User: The target is a bacterial lytic transglycosylase.

Target sequence: MTEFYYCDFWFGAKKSARNIISESEAQSRHESQARYTVLVGSPTTPSAIVDVLLDKDMIGVDFLDEHLRERLTYQFQQVAPGNLFLSMAVHRTFDEKSDSIAEGTSYLFNEDGRLTITRENFSPHHLEESSTTHDPTGNYEPVPVFGHYSGLIAEER

Starting minibinder: MTLRLKQMKELLELVNNPEVKKEYGDAVEEYEYIKKEYEKKGKSPYILFYASIAIYLFLYFFWALNQ

Expert: All structures here are modelled, so every effect on binding is a prediction rather than a measurement.

User: What does Y33Q do in the binder?

Expert: It is predicted to impair binding. Y33, on the third helix, lies against target F11, A13 and K14, whereas the glutamine variant cannot be placed reliably. That patch probably needs the ring's broad surface. The starting design remains the running best.

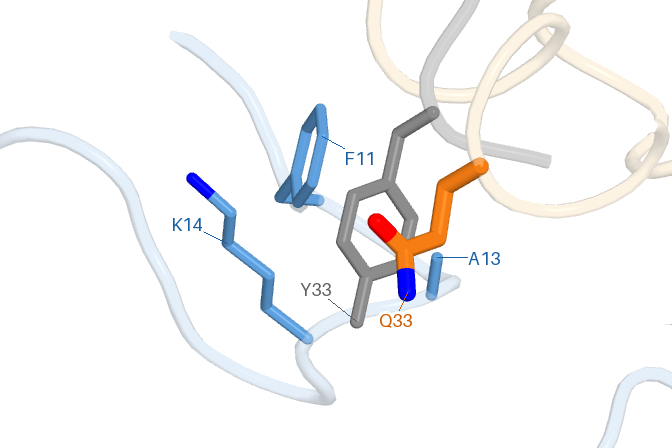
Y33Q beside target F11, A13 and K14, with the old side chain gray, the new one orange and target residues blue. These views use one predicted model apiece and draw its polar contacts as dashes; the description keeps to bonds found in a majority of the models.

User: What about I47E, on the fourth helix?

Expert: The modelled interface improves greatly. Isoleucine touches only target F122. Glutamate keeps that contact, rests against target I101 and hydrogen-bonds to its backbone, which may help seat the helix. Binder K43 also gains a hydrogen bond to target S100, and binder Y50 to the backbone of target T105 and S106. I47E is carried forward.

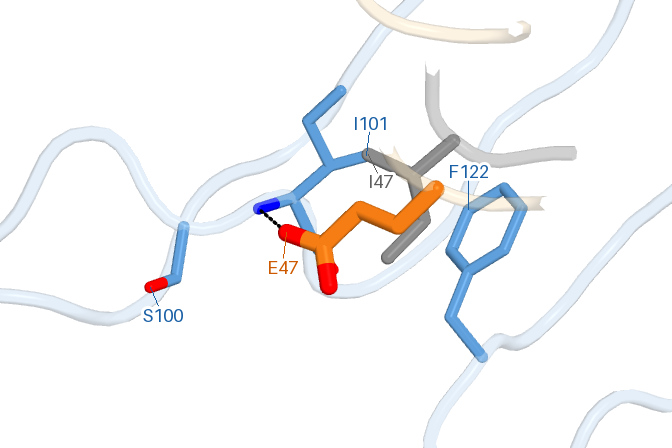
I47E with target S100, I101 and F122.

User: And E30L, on the third helix?

Expert: This is computed to be strongly unfavorable. E30 sits against target F11 and A13 and hydrogen-bonds to the backbone of G12 and A13. With leucine, the model finds no dependable binding arrangement. A hydrocarbon side chain cannot make those bonds, which seem to outweigh any repulsion from nearby target E70. E30 stays.

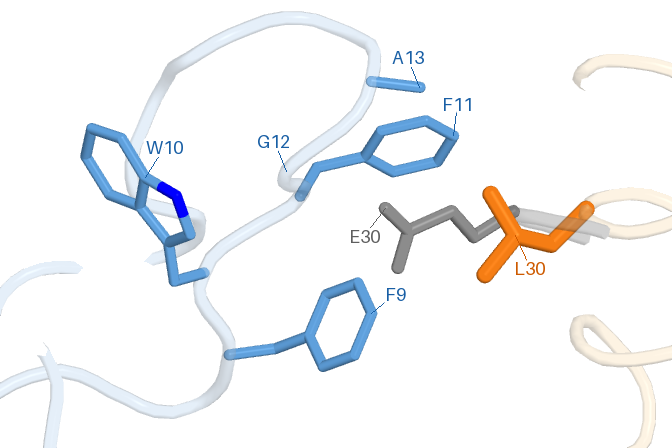
E30L laid onto the earlier design's pose, with target F9, W10, F11, G12 and A13.

User: How does R4I fare on the first helix?

Expert: The variant is expected to be a weaker binder. R4 forms a salt bridge with target E120 and leans on L127, while isoleucine meets only T118. Losing the charge pair is the likely cost, and R4 is retained.

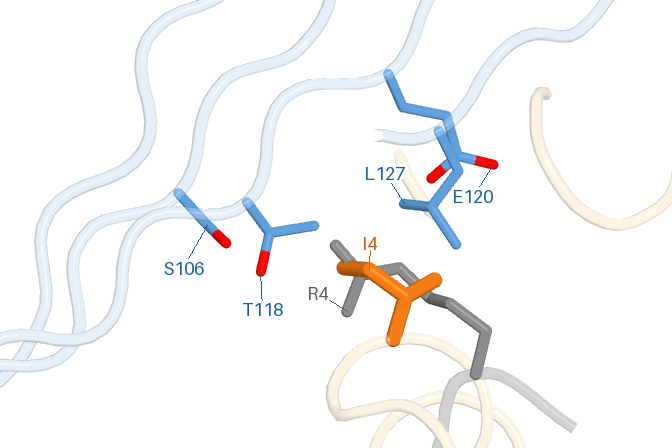
R4I near target S106, T118, E120 and L127.

User: What happens with F61N, on the fourth helix?

Expert: It is predicted to improve binding. Phenylalanine lies against target M58, Q75 and Q77. Asparagine still touches M58 and hydrogen-bonds to Q75, suggesting that a small amide suits these glutamines better than a nonpolar ring. F61N joins I47E in the running best.

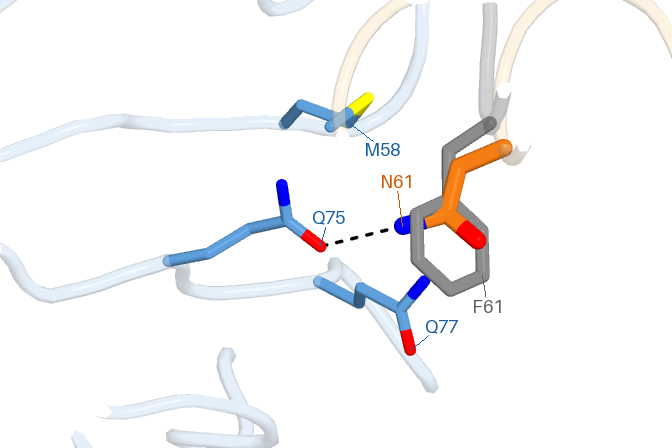
F61N with target M58, Q75 and Q77.

User: What does R4I do on this background?

Expert: The modelled interface deteriorates again. The salt bridge to target E120 disappears, and isoleucine only grazes E120 and L127. This supports a need for arginine's reach and charge, so the edit is dropped.

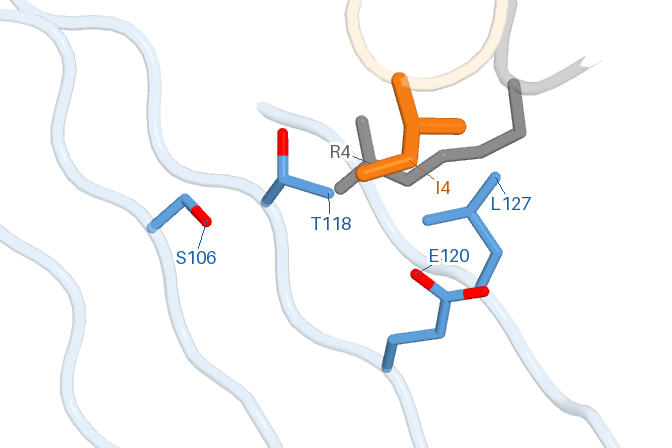
R4I beside target S106, T118, E120 and L127.

User: What about E47M?

Expert: By the model, this variant is far less likely to bind. Methionine keeps the contact with target F122 but loses both the packing against I101 and the bond to its backbone. A flexible chain of similar length apparently cannot replace the carboxylate. E47 stays.

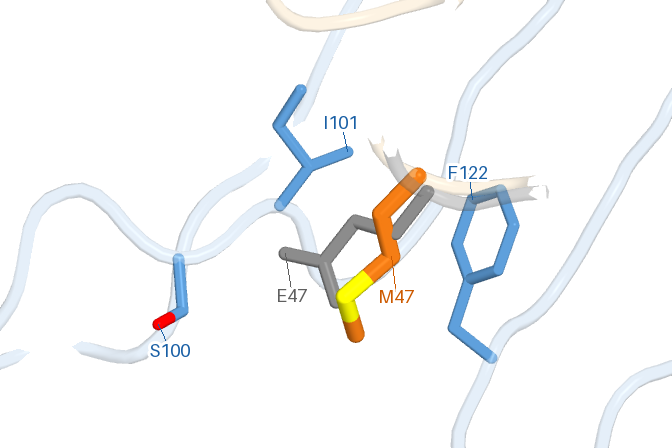
E47M with target S100, I101 and F122.

User: And Y24L, in a binder loop?

Expert: Predicted binding is about the same. Tyrosine rests on target R35, while leucine scarcely reaches R35 or L53. Binder E23 also loses its salt bridge to R35, so these contacts appear dispensable or are offset by small gains elsewhere. The running best keeps Y24.

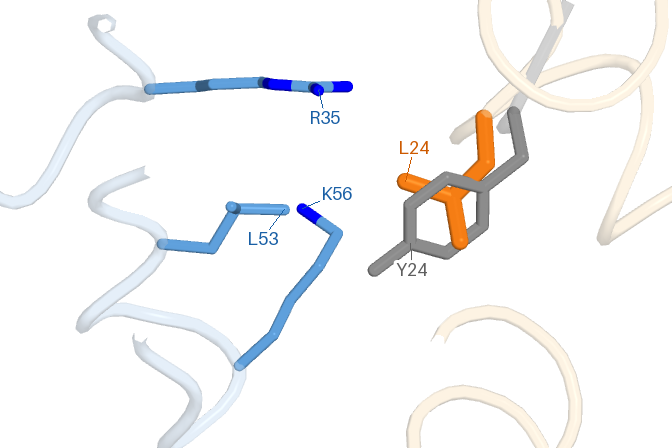
Y24L near target R35, L53 and K56.

User: How does E47F compare?

Expert: It is predicted to impair binding severely. Like methionine, phenylalanine touches target F122 but gives up I101, and its ring cannot replace the hydrogen bond to that backbone. The edit is not kept.

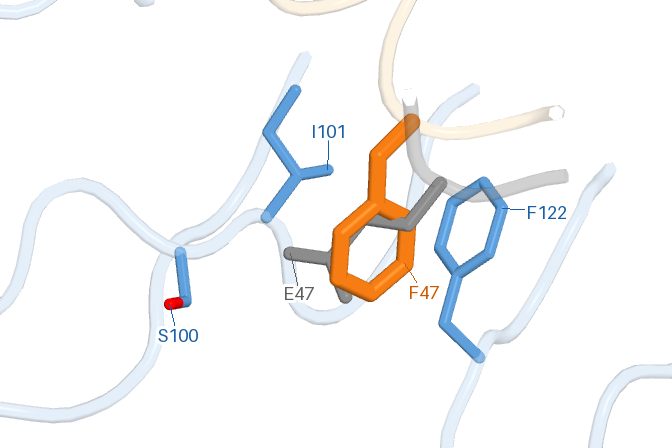
E47F with target S100, I101 and F122.

User: What does Y24W do?

Expert: It is computed to be roughly neutral. The larger ring trades contact with target R35 for contact with target L53. This loop position seems tolerant, and the running best is unchanged.

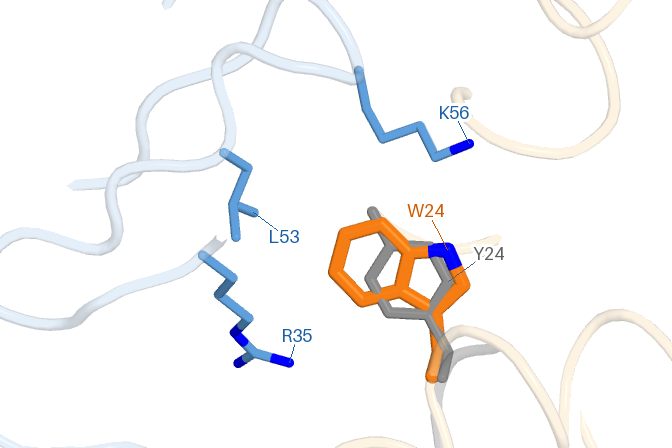
Y24W beside target R35, L53 and K56.

User: What about F62A, on the fourth helix?

Expert: This variant is expected to be a stronger binder. Phenylalanine lies against target K56, whereas alanine touches M58. Target R35 changes partners, releasing binder E23, forming a salt bridge with binder D26 and meeting binder F58. Removing bulk may let this region settle more comfortably. F62A is carried forward with I47E and F61N.

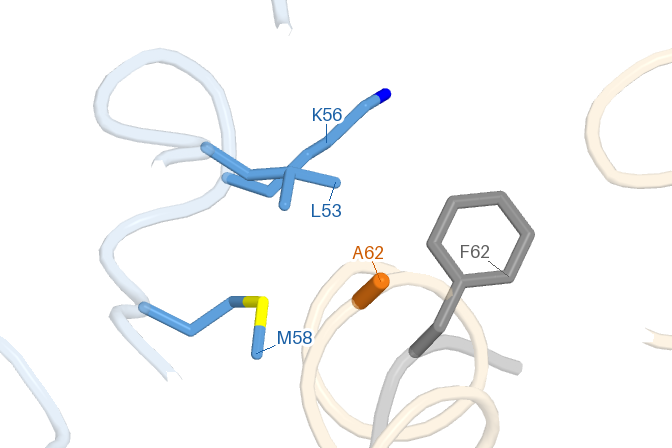
F62A with target L53, K56 and M58.

User: And L57V, on the same helix?

Expert: The edit is computed to be unfavorable. Both side chains touch target Q75 and M88, so the local contacts do not explain why. Elsewhere, binder Y24, F58 and Y60 lose touch with target L53, D51 and M88, respectively, although other contacts form. L57 stays.

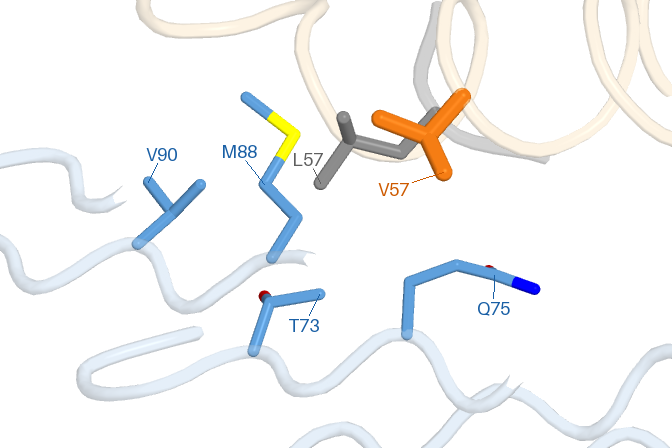
L57V among target T73, Q75, M88 and V90.

User: How does E23W fare on the second helix?

Expert: The variant is about as likely to bind, by the model. Glutamate's salt bridge with target K56 is lost, and tryptophan merely brushes target R35. That charge pair probably contributes little. The running best keeps E23.

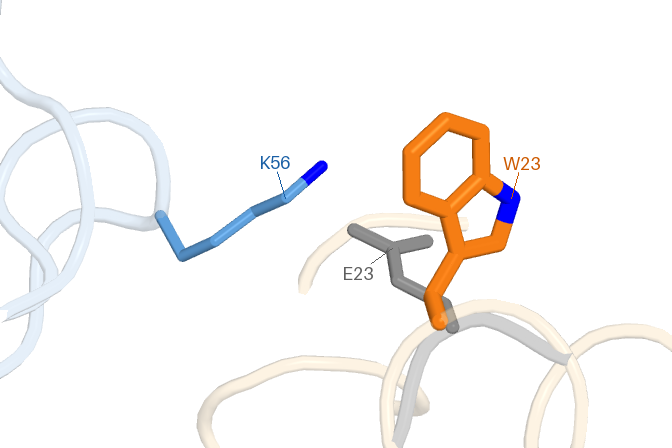
E23W near target K56.

User: What happens with L57G?

Expert: Predicted binding hardly changes. Glycine gives up most of leucine's contact with target Q75 and M88, though new hydrogen bonds from binder R4 to target S106 and E129 may compensate. Since glycine is tolerated, lost bulk alone cannot explain the valine result. L57 is retained.

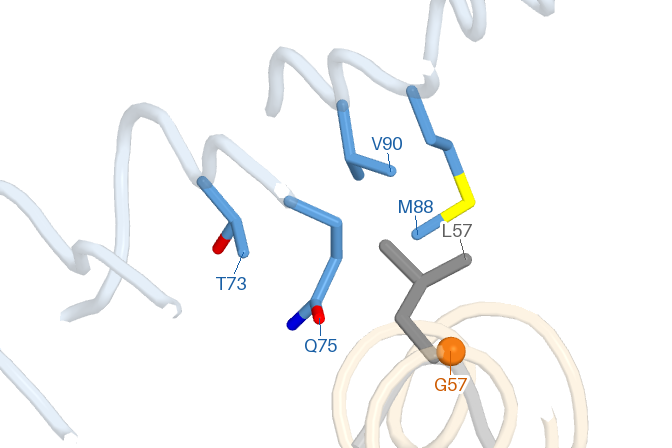
L57G among target T73, Q75, M88 and V90.

User: What about Y46F, on the fourth helix?

Expert: The modelled interface holds steady. Either ring lies against target H125, suggesting that the hydroxyl is unnecessary. The running best keeps Y46.

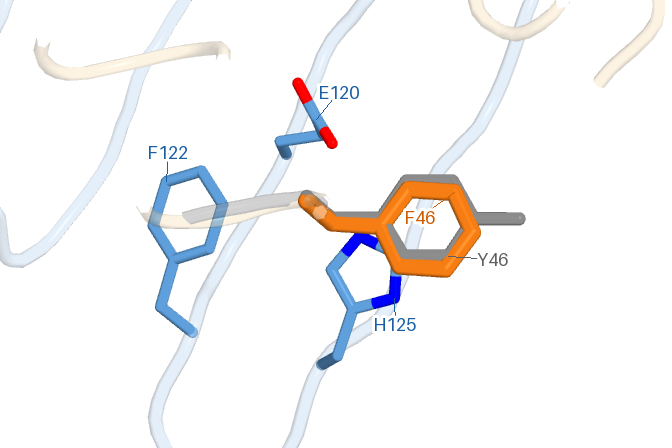
Y46F with target E120, F122 and H125.

User: What does E47F do with F62A in place?

Expert: It is expected to give a much weaker binder. Here glutamate touches only target F122, without the bond to I101, while phenylalanine touches S100 and F122. That bond therefore cannot be the whole reason glutamate is preferred. Binder Y50 loses its hydrogen bond to the backbone of target H91, as it does with E47M, so an indirect disturbance may contribute. E47 stays.

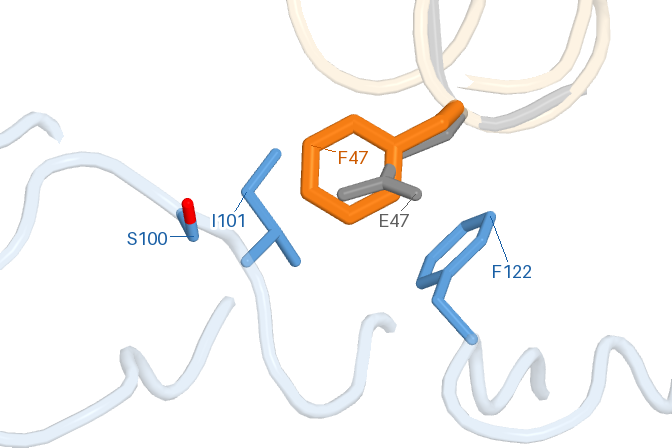
E47F beside target S100, I101 and F122.

User: And D26F, on the third helix?

Expert: This edit is predicted to impair binding. Aspartate touches target F9 and forms a salt bridge with R35. Phenylalanine contacts both but has no charge to pair with the arginine, which probably explains the decline. D26 is retained.

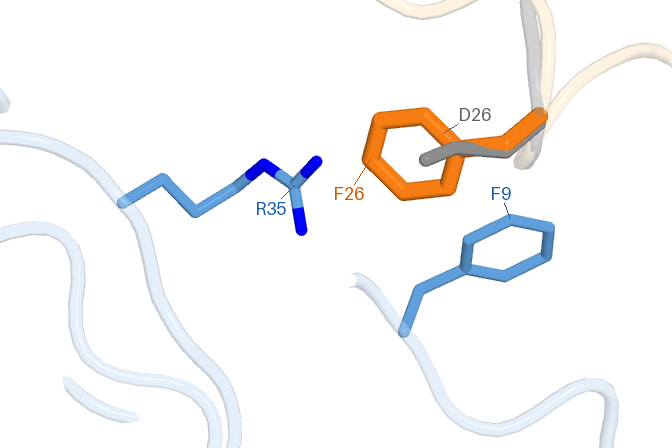
D26F with target F9 and R35.

User: Which design is best overall, and what does this target want from a binder?

Expert: The best carries I47E, F61N and F62A, and is predicted to bind far better than the starting design, with a confidently modelled interface.

Final sequence: MTLRLKQMKELLELVNNPEVKKEYGDAVEEYEYIKKEYEKKGKSPYELFYASIAIYLFLYNAWALNQ

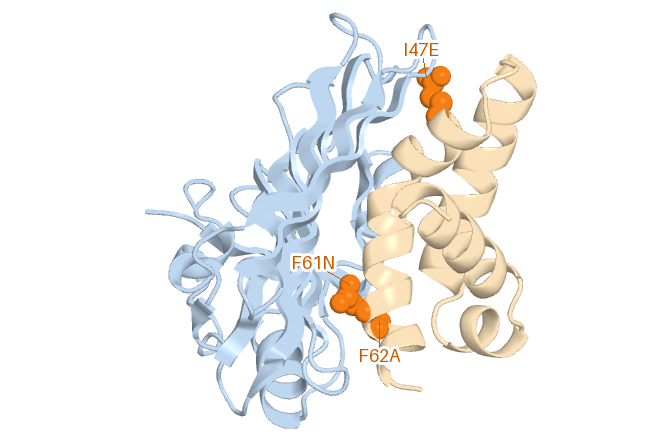
The whole final complex, with the target pale blue, the binder pale orange and side chains that differ from the start as orange spheres.

The predictions most strongly favor glutamate at binder positions 30 and 47. E30 bonds to the backbone of target G12 and A13, and E47 sits by the target loops bearing I101 and F122. They also favor an aromatic Y33 against target F11, A13 and K14, a positive R4 opposite target E120, and a negative D26 opposite target R35.

Near target M58, the model prefers smaller side chains: an amide at binder position 61, which bonds to target Q77 in the final complex, and alanine at 62. Binder Y50 contacts the target broadly around V90 and R92, and binder F58 meets target R35, D51 and L53, but no variant tests either position.

Binder positions 23, 24 and 46 tolerate the replacements tried. The predictions argue against nonpolar residues at 4, 26, 30 and 47, glutamine at 33, valine at 57, and phenylalanine at 61 or 62.